The target is a bacterial mobilisation domain-containing protein, possibly just one domain of it. The binding site lies mostly along its helices, whose surface mixes nonpolar and polar side chains.

Target sequence: MKKIQDKPGGRPAKKRTEKQKKVVSTKLTELQYYAIRKRAGEAGVRISEYVRQAVISAEVIPRLNRQDADAIRKLVGEANNINQLAHRANAGGFALVAVELVKLKDRIVEIINHLSDDWKNKKRKRF

Starting design, a 92-residue helical minibinder: SMSARLKELIRRAAQGDARAMVEAFEILSRDIRELLEQLRRALRDDPDLYEALRRQFRLVLDMMRGMIREAAGGDQELIDRADRAVRDVFGN

Co-folded model of the target and the binder:
């Protein structure tokens, strides 16, 4: 039988562990500022509290590195090749173009998923 | 990768089945829309590259829509479905 503790509460446990002493600042455009102000108002919180909650819960999508950007840039050329193929085809070419489009999509998805995997492996570091 | 359903629709499209063409096109268009949404986020620092890819996908889908128009033989329902699929991807 577990003991029920009818103990006095009121522990100041959060005084030392919840200090909000670090400051991060950035600049927003006017449109960005008014969007955040509106969202904070809709949520019923002050804008500083809205920003704090949003930053703590946010996931930053990793920046595309130069090698991955170059790989995607080459795929613009492949998309253009599909376009030229489609331009020369009649209705009978629909299936060929569809297959090539799926191949192109799959290659792009693989590049994007590589970015996502890297982000998942690294995002717990600190805040 | 290509689903079994999409493979079958493409096979039937190769045999001239216009309804299969439209259904395959609707699936592909949805996949491209989802891809473009992911690309927009991944390429947020290189909008010119994103727009170049978006433009190329638009051209490919427009050509495929033209192939559907040719195969539809005046079936306005099929033509309207193809038109809607492109509009759903690009907003126009």
């Amino acid at each position: 039988m577990k003991k029920i503790q009818d103990k006095p509460g009121g522990r100041p446990a959060k005084k030392r562990t919840e200090k909000q002493k670090k400051v991060v600042s950035t600049k927003l455009t006017e449109l960005q500022y008014y969007a955040i102000r509106k969202r904070a108002g809709e949520a019923g919180v002050r804008i500083s509290e809205y920003v704090r909650q949003a930053v703590i819960s946010a996931e930053v999508i990793p920046r595309l590195n130069r090698q991955d950007a170059d790989a995607i840039r080459k795929l613009v050329g492949e998309a253009n090749n599909i376009n030229q193929l489609a331009h020369r085809a009649n209705a009978g070419g629909f299936a060929l173009v569809a297959v090539e489009l799926v191949k192109l999509k799959d290659r792009i998805v693989e590049i994007i998923n590589h970015l996502s995997d890297d982000w998942k492996n690294k995002k717990r570091k600190r805040f | 990768s290509m689903s079994a359903r999409l493979k079958e629709l493409i096979r039937r499209a190769a045999q001239g089945d216009a309804r299969a063409m439209v259904e395959a096109f609707e699936i592909l268009s949805r996949d491209i829309r989802e891809l473009l949404e992911q690309l927009r986020r991944a390429l947020r620092d290189d909008p010119d590259l994103y727009e170049a890819l978006r433009r190329q996908f638009r051209l490919v889908l427009d050509m495929m829509r033209g192939m559907i128009r040719e195969a539809a033989g005046g079936d306005q329902e099929l033509i309207d479905r193809a038109d809607r699929a492109v509009r759903d991807v690009f907003g126009n």

All structures and outcomes here are computed predictions, not measurements. Each variant carries substitutions in the binder and is compared with the template, the best design so far.

What happens with A13Y and A14F, in the binder's first helix? Computed binding goes down sharply. A13 sits against target F94 and A14 grazes target A95, but the pose shifts and neither new ring finds a steady partner. There may be too little room here for a pair of aromatics.

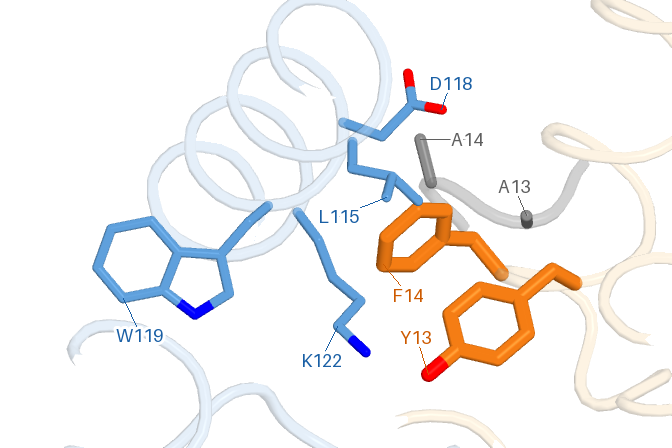
A13Y and A14F near target L115, D118, W119 and K122, with the template overlaid on the new pose (old side chains gray, new orange, target residues blue). These views use one predicted model apiece and draw its polar contacts as dashes; the discussion ignores those that don't recur across predictions.

How does L43V, in the second helix, fare with E70A, in the third? The pair is predicted to be neutral, and the template stays. The shorter valine keeps target L64 but loses I72, which binder L39 picks up. Alanine gives up E70's hydrogen bond to the backbone of target A91, suggesting that this bond is dispensable.

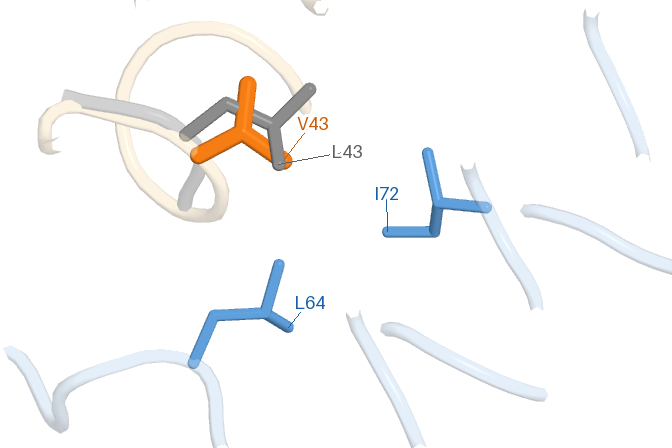
L43V beside target L64 and I72.

What about M2L with E70D? The modelled interaction is essentially unchanged, so neither is kept. Leucine, nonpolar like methionine, still rests on target V102. Aspartate only brushes target A91, and again losing the hydrogen bond has no evident cost.

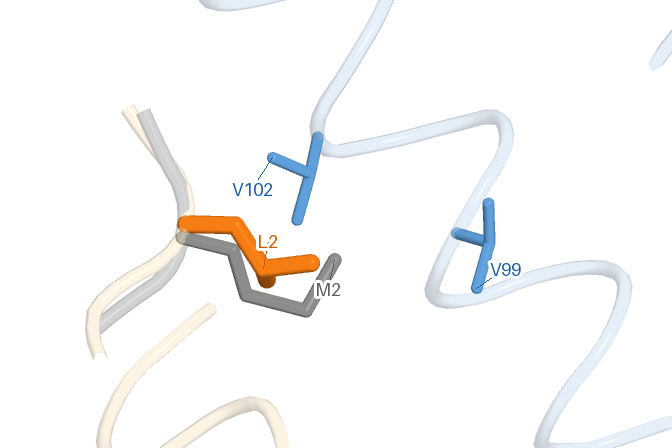
M2L beside target V99 and V102.

What follows from L6V and M67F? This variant scores far below the template, with no reliable pose. Binder L6 only skims target V102, whereas M67, in the third helix, nestles among target A86, A89, A91, G93 and F94. A rigid ring may fit that turn less well than flexible methionine, though L6V could also contribute.

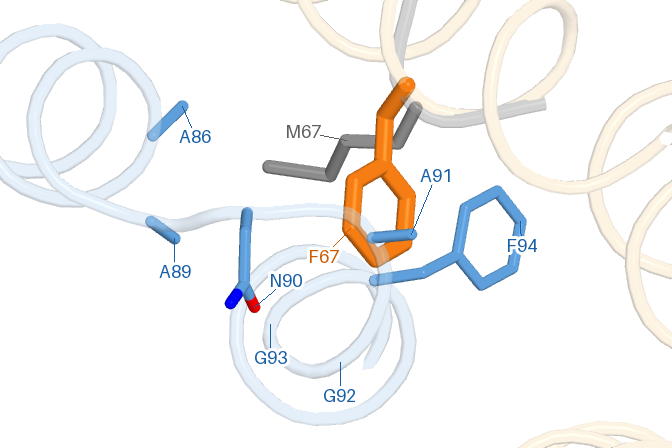
M67F laid onto the template's pose, among target A86, A89, G93 and F94.

How do L28Y and L35Y, both in the second helix, affect the design? They are expected to hurt greatly. Y28 hydrogen-bonds to the backbone of target A98 and reaches L101 and V102, while Y35 adds target V109 and I112 to leucine's K105 and I108. Yet binder L39 loses target I108 and I112, and binder S1 loses its bond to target D106. The rings may gain contacts at their neighbours' expense.

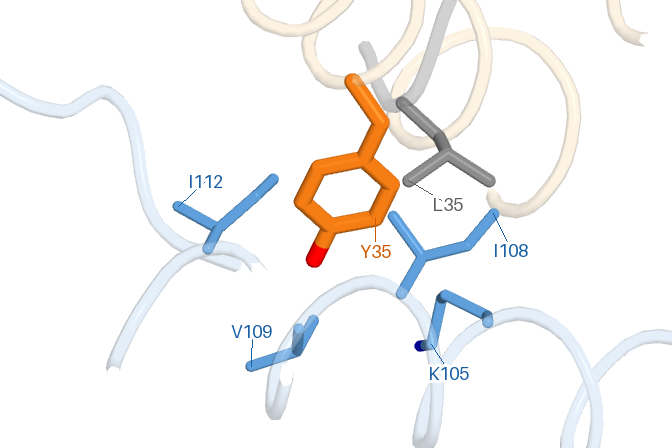
L35Y with target K105, I108, V109 and I112.

What do V60L and M63V do in the third helix? Computed binding goes up, and this variant becomes the template. L60 keeps target I82 and N83, loses L101 and gains a backbone hydrogen bond to N83. V63 retains methionine's contacts with target A86 and H87, and binder L28 now reaches target L101. Enlarging one nonpolar side chain while shrinking another may seat the helix better, but their effects cannot be separated.

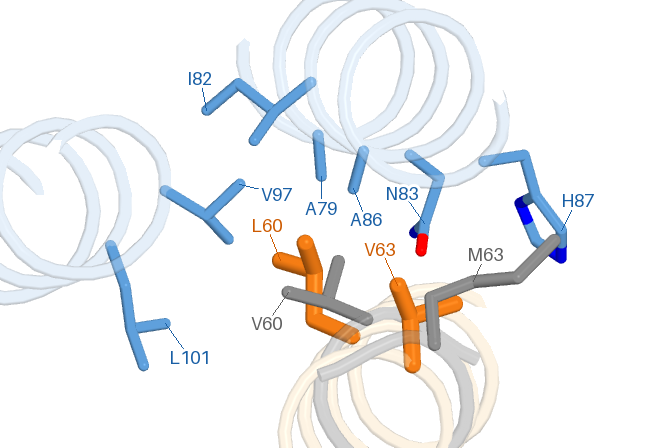
V60L and M63V with target I82, N83, A86, H87 and L101.

Where do I10E and E34F lead? The pair is predicted to be strongly deleterious, and no dependable pose emerges. In the template, I10 of the first helix covers target A95 and A98, while E34 has no steady target partner. Placing a charge against that nonpolar patch is a plausible cause.

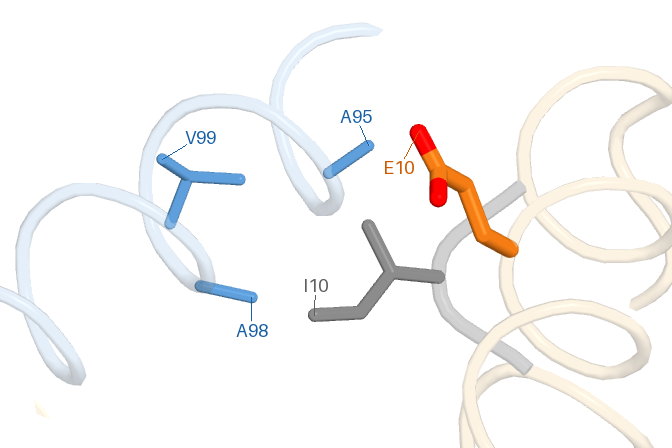
I10E laid onto the template's pose, facing target A95, A98 and V99.

What is the effect of M64Y with E70M? The modelled interaction gets much weaker. Y64 keeps methionine's partners, target F94, V97 and A98, but binder F25, L28 and I32 each lose a contact. M70 has no steady partner. Since earlier variants tolerate changes at position 70, crowding by the tyrosine seems the likelier explanation.

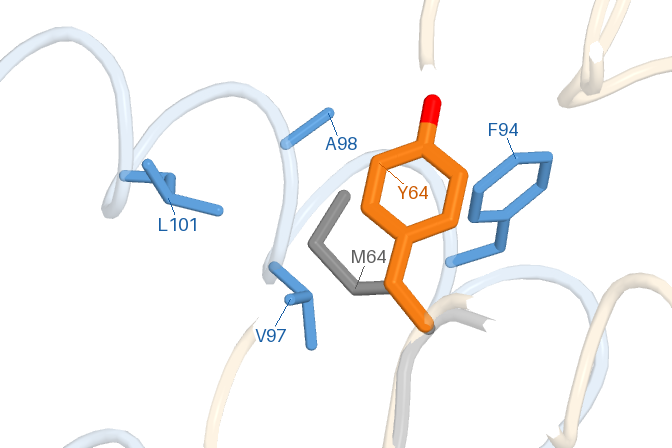
M64Y with target F94, V97, A98 and L101.

How does the design respond to E37R and A52L? Computed binding drops steeply. Position 37 makes no steady target contact with either charge. A52, in the third helix, lies against target V76, whereas leucine merely grazes target R88 in a shifted pose. The larger side chain may not fit where alanine does.

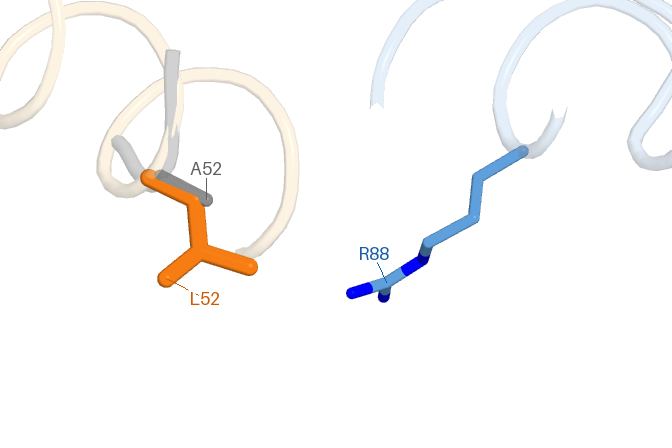
A52L near target R88, with the template overlaid on the new pose.

What comes of R41Q and L53K? Together they are expected to hurt badly. Glutamine loses R41's contact with target I61. L53, in the third helix, touches target I72, V76 and I108, and lysine keeps only V76. A charged side chain probably suits this hydrophobic cluster poorly.

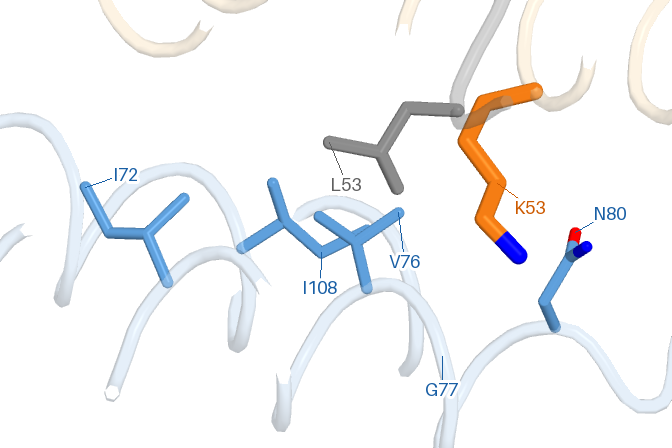
L53K with target I72, V76, N80 and I108.

And Q56E with M67W, both in the third helix? The variant scores far below the template. Q56's hydrogen bonds to target N80 and N83 disappear as the binder adopts a different pose. E56 bonds to target N81 but sits near the like-charged E78, while W67 leaves the turn around target G93 for D68, A71, I72, L75 and L115. As with phenylalanine, a ring at 67 may not fit the original site.

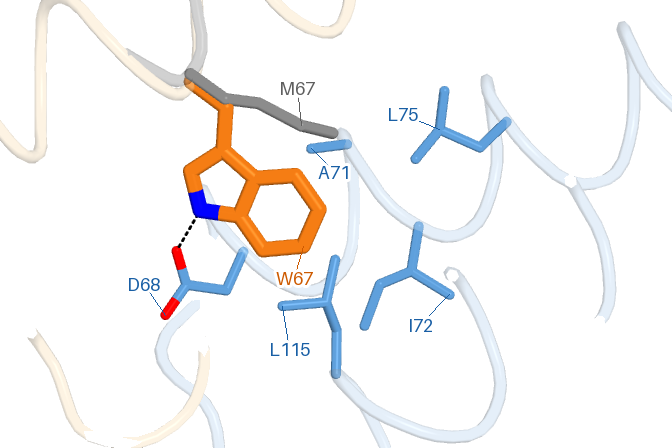
M67W with target D68, A71, I72, L75 and L115, with the template overlaid on the new pose.

What happens with M21I and L49P? The modelled interaction weakens drastically, leaving no trustworthy pose. In the template, M21 touches target F94, and L49 touches target I72 and R73. Proline lacks a backbone NH and may distort the third helix, while branched isoleucine may not reach as methionine does.

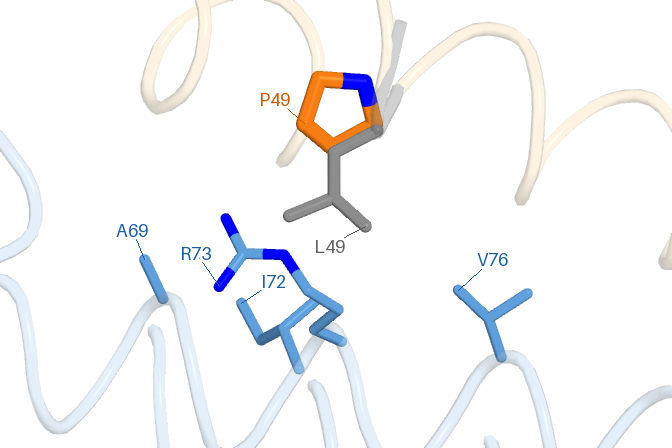
L49P laid onto the template's pose, near target A69, I72, R73 and V76.

How do I10P and Q38G fare? They are predicted to be deleterious. In a different pose, P10 meets target A91 instead of A95 and A98, and G38 brushes target E78, where glutamine had brushed I112. Proline and glycine both tend to destabilise helices, which may explain the rearrangement.

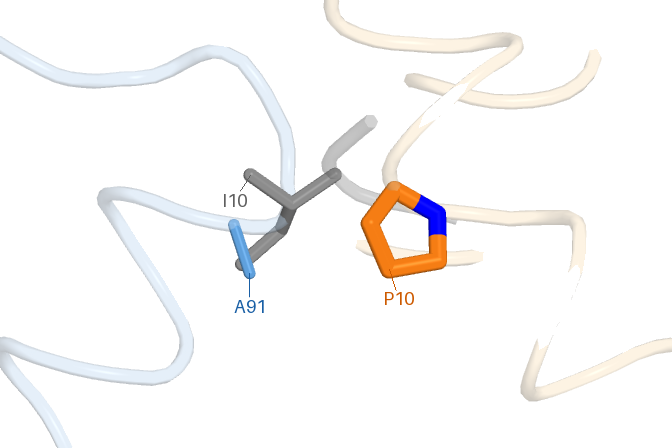
I10P near target A91, with the template overlaid on the new pose.

What about Q38P with A42L, in the second helix? Computed binding falls a long way. The binder docks differently, with P38 on target A71 and K74, and L42 trading alanine's contact with target L64 for D68, A71, I72 and L115. These new contacts apparently fail to make up for the original fit, which proline may disturb by bending the helix.

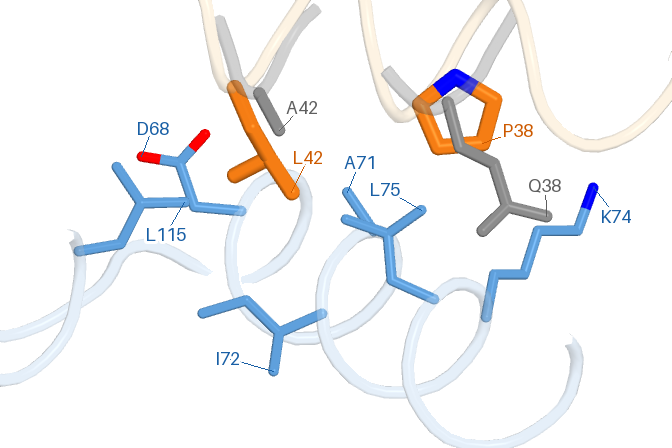
A42L and Q38P with target D68, A71, I72, K74 and L115, with the template overlaid on the new pose.

What do E34D and L35D bring? The modelled interaction gets far weaker. Position 34 still has no steady target contact, but aspartate at 35 only skims target K105 and I108, against which leucine sits firmly. Even with a lysine nearby, this spot seems to favor nonpolar packing over a short acid.

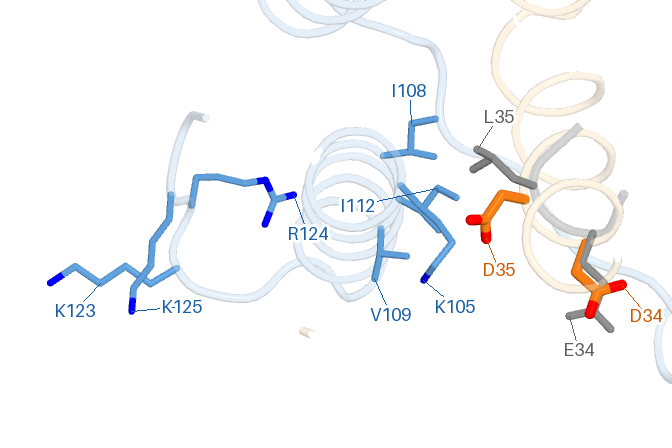
L35D and E34D, with target K105, I108, V109, I112 and K123 to K125.

How does L35Y behave alongside M64L? This pair is expected to hurt severely. The pose shifts, Y35 loses target K105 and I108, and L64 of the binder loses target F94, V97 and A98. Both variants containing L35Y fare poorly, which casts suspicion on the tyrosine, although neither isolates it.

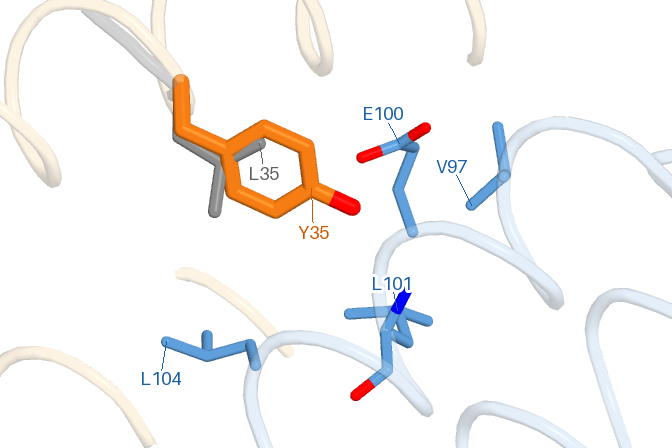
L35Y near target V97, E100, L101 and L104, with the template overlaid on the new pose.

What results from D45E and D46F, in the loop between the second and third helices? They are predicted to be beneficial, and the variant becomes the template. The aspartates' salt bridges to target R63 and R73 give way as the pose shifts. E45 pairs with target K122, F46 lies against target L64, I72 and W119, and the backbone of binder A42 hydrogen-bonds to W119. Covering that nonpolar patch while still forming an ion pair plausibly explains the gain, though neither substitution is tested alone.

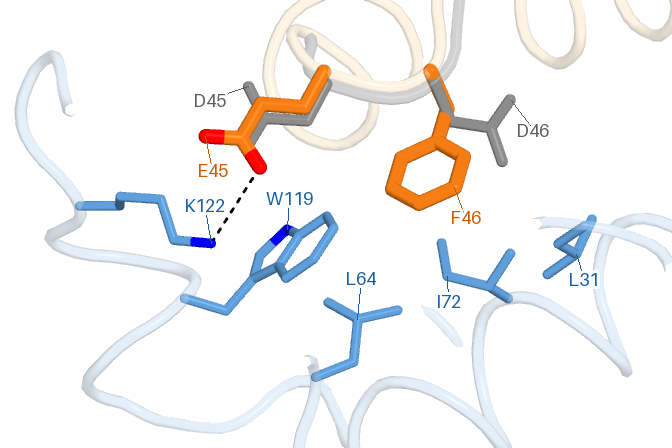
D46F and D45E with target L31, L64, I72, W119 and K122, with the template overlaid on the new pose.

What is the outcome of I10Y with F25M? The variant scores far below the template and has no credible pose. In the template, I10 covers target A95, A98 and V99, and F25 leans on target F94. Tyrosine may be too bulky for the first patch, and methionine removes an aromatic contact from the second.

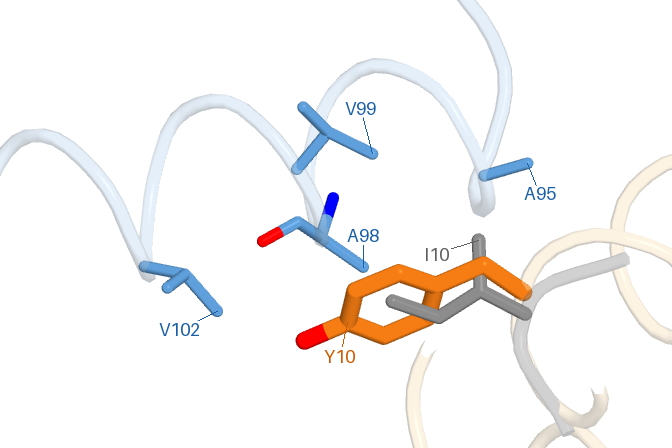
I10Y laid onto the template's pose, facing target A95, A98, V99 and V102.

The best design carries V60L, M63V, D45E and D46F, and its predicted binding is far stronger than that of the start.

Final sequence: SMSARLKELIRRAAQGDARAMVEAFEILSRDIRELLEQLRRALREFPDLYEALRRQFRLLLDVMRGMIREAAGGDQELIDRADRAVRDVFGN

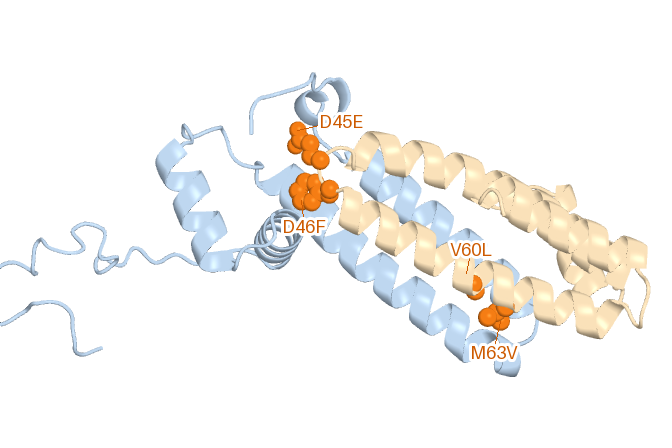
The final complex, with the target pale blue, the binder pale orange and side chains that differ from the start as orange spheres.

The predictions favor a long, closely fitted nonpolar face on the binder. At one end, small A13 and hydrophobic M21, F25, M64, M67 and I68 surround target F94, while I10 covers target A95, A98 and V99. In the middle, binder L28, L35, L39, F57 and L60 supply nonpolar side chains to the strip around target I82, L101, I108 and I112, and binder Q56 hydrogen-bonds to target N83. At the other end, binder L49 and L53 continue the packing, and the favored loop offers an aromatic at 46 for target L64, I72 and W119, with an acid at 45 for target K122. Binder positions 2, 43 and 70 appear more tolerant.

Because the substitutions come in pairs, the cautions are inferences. The predictions disfavor charges at binder positions 10, 35 and 53, added bulk at 13, 14 and 52, aromatic rings at 10, 28, 35, 64 and 67, and proline or glycine in the helices.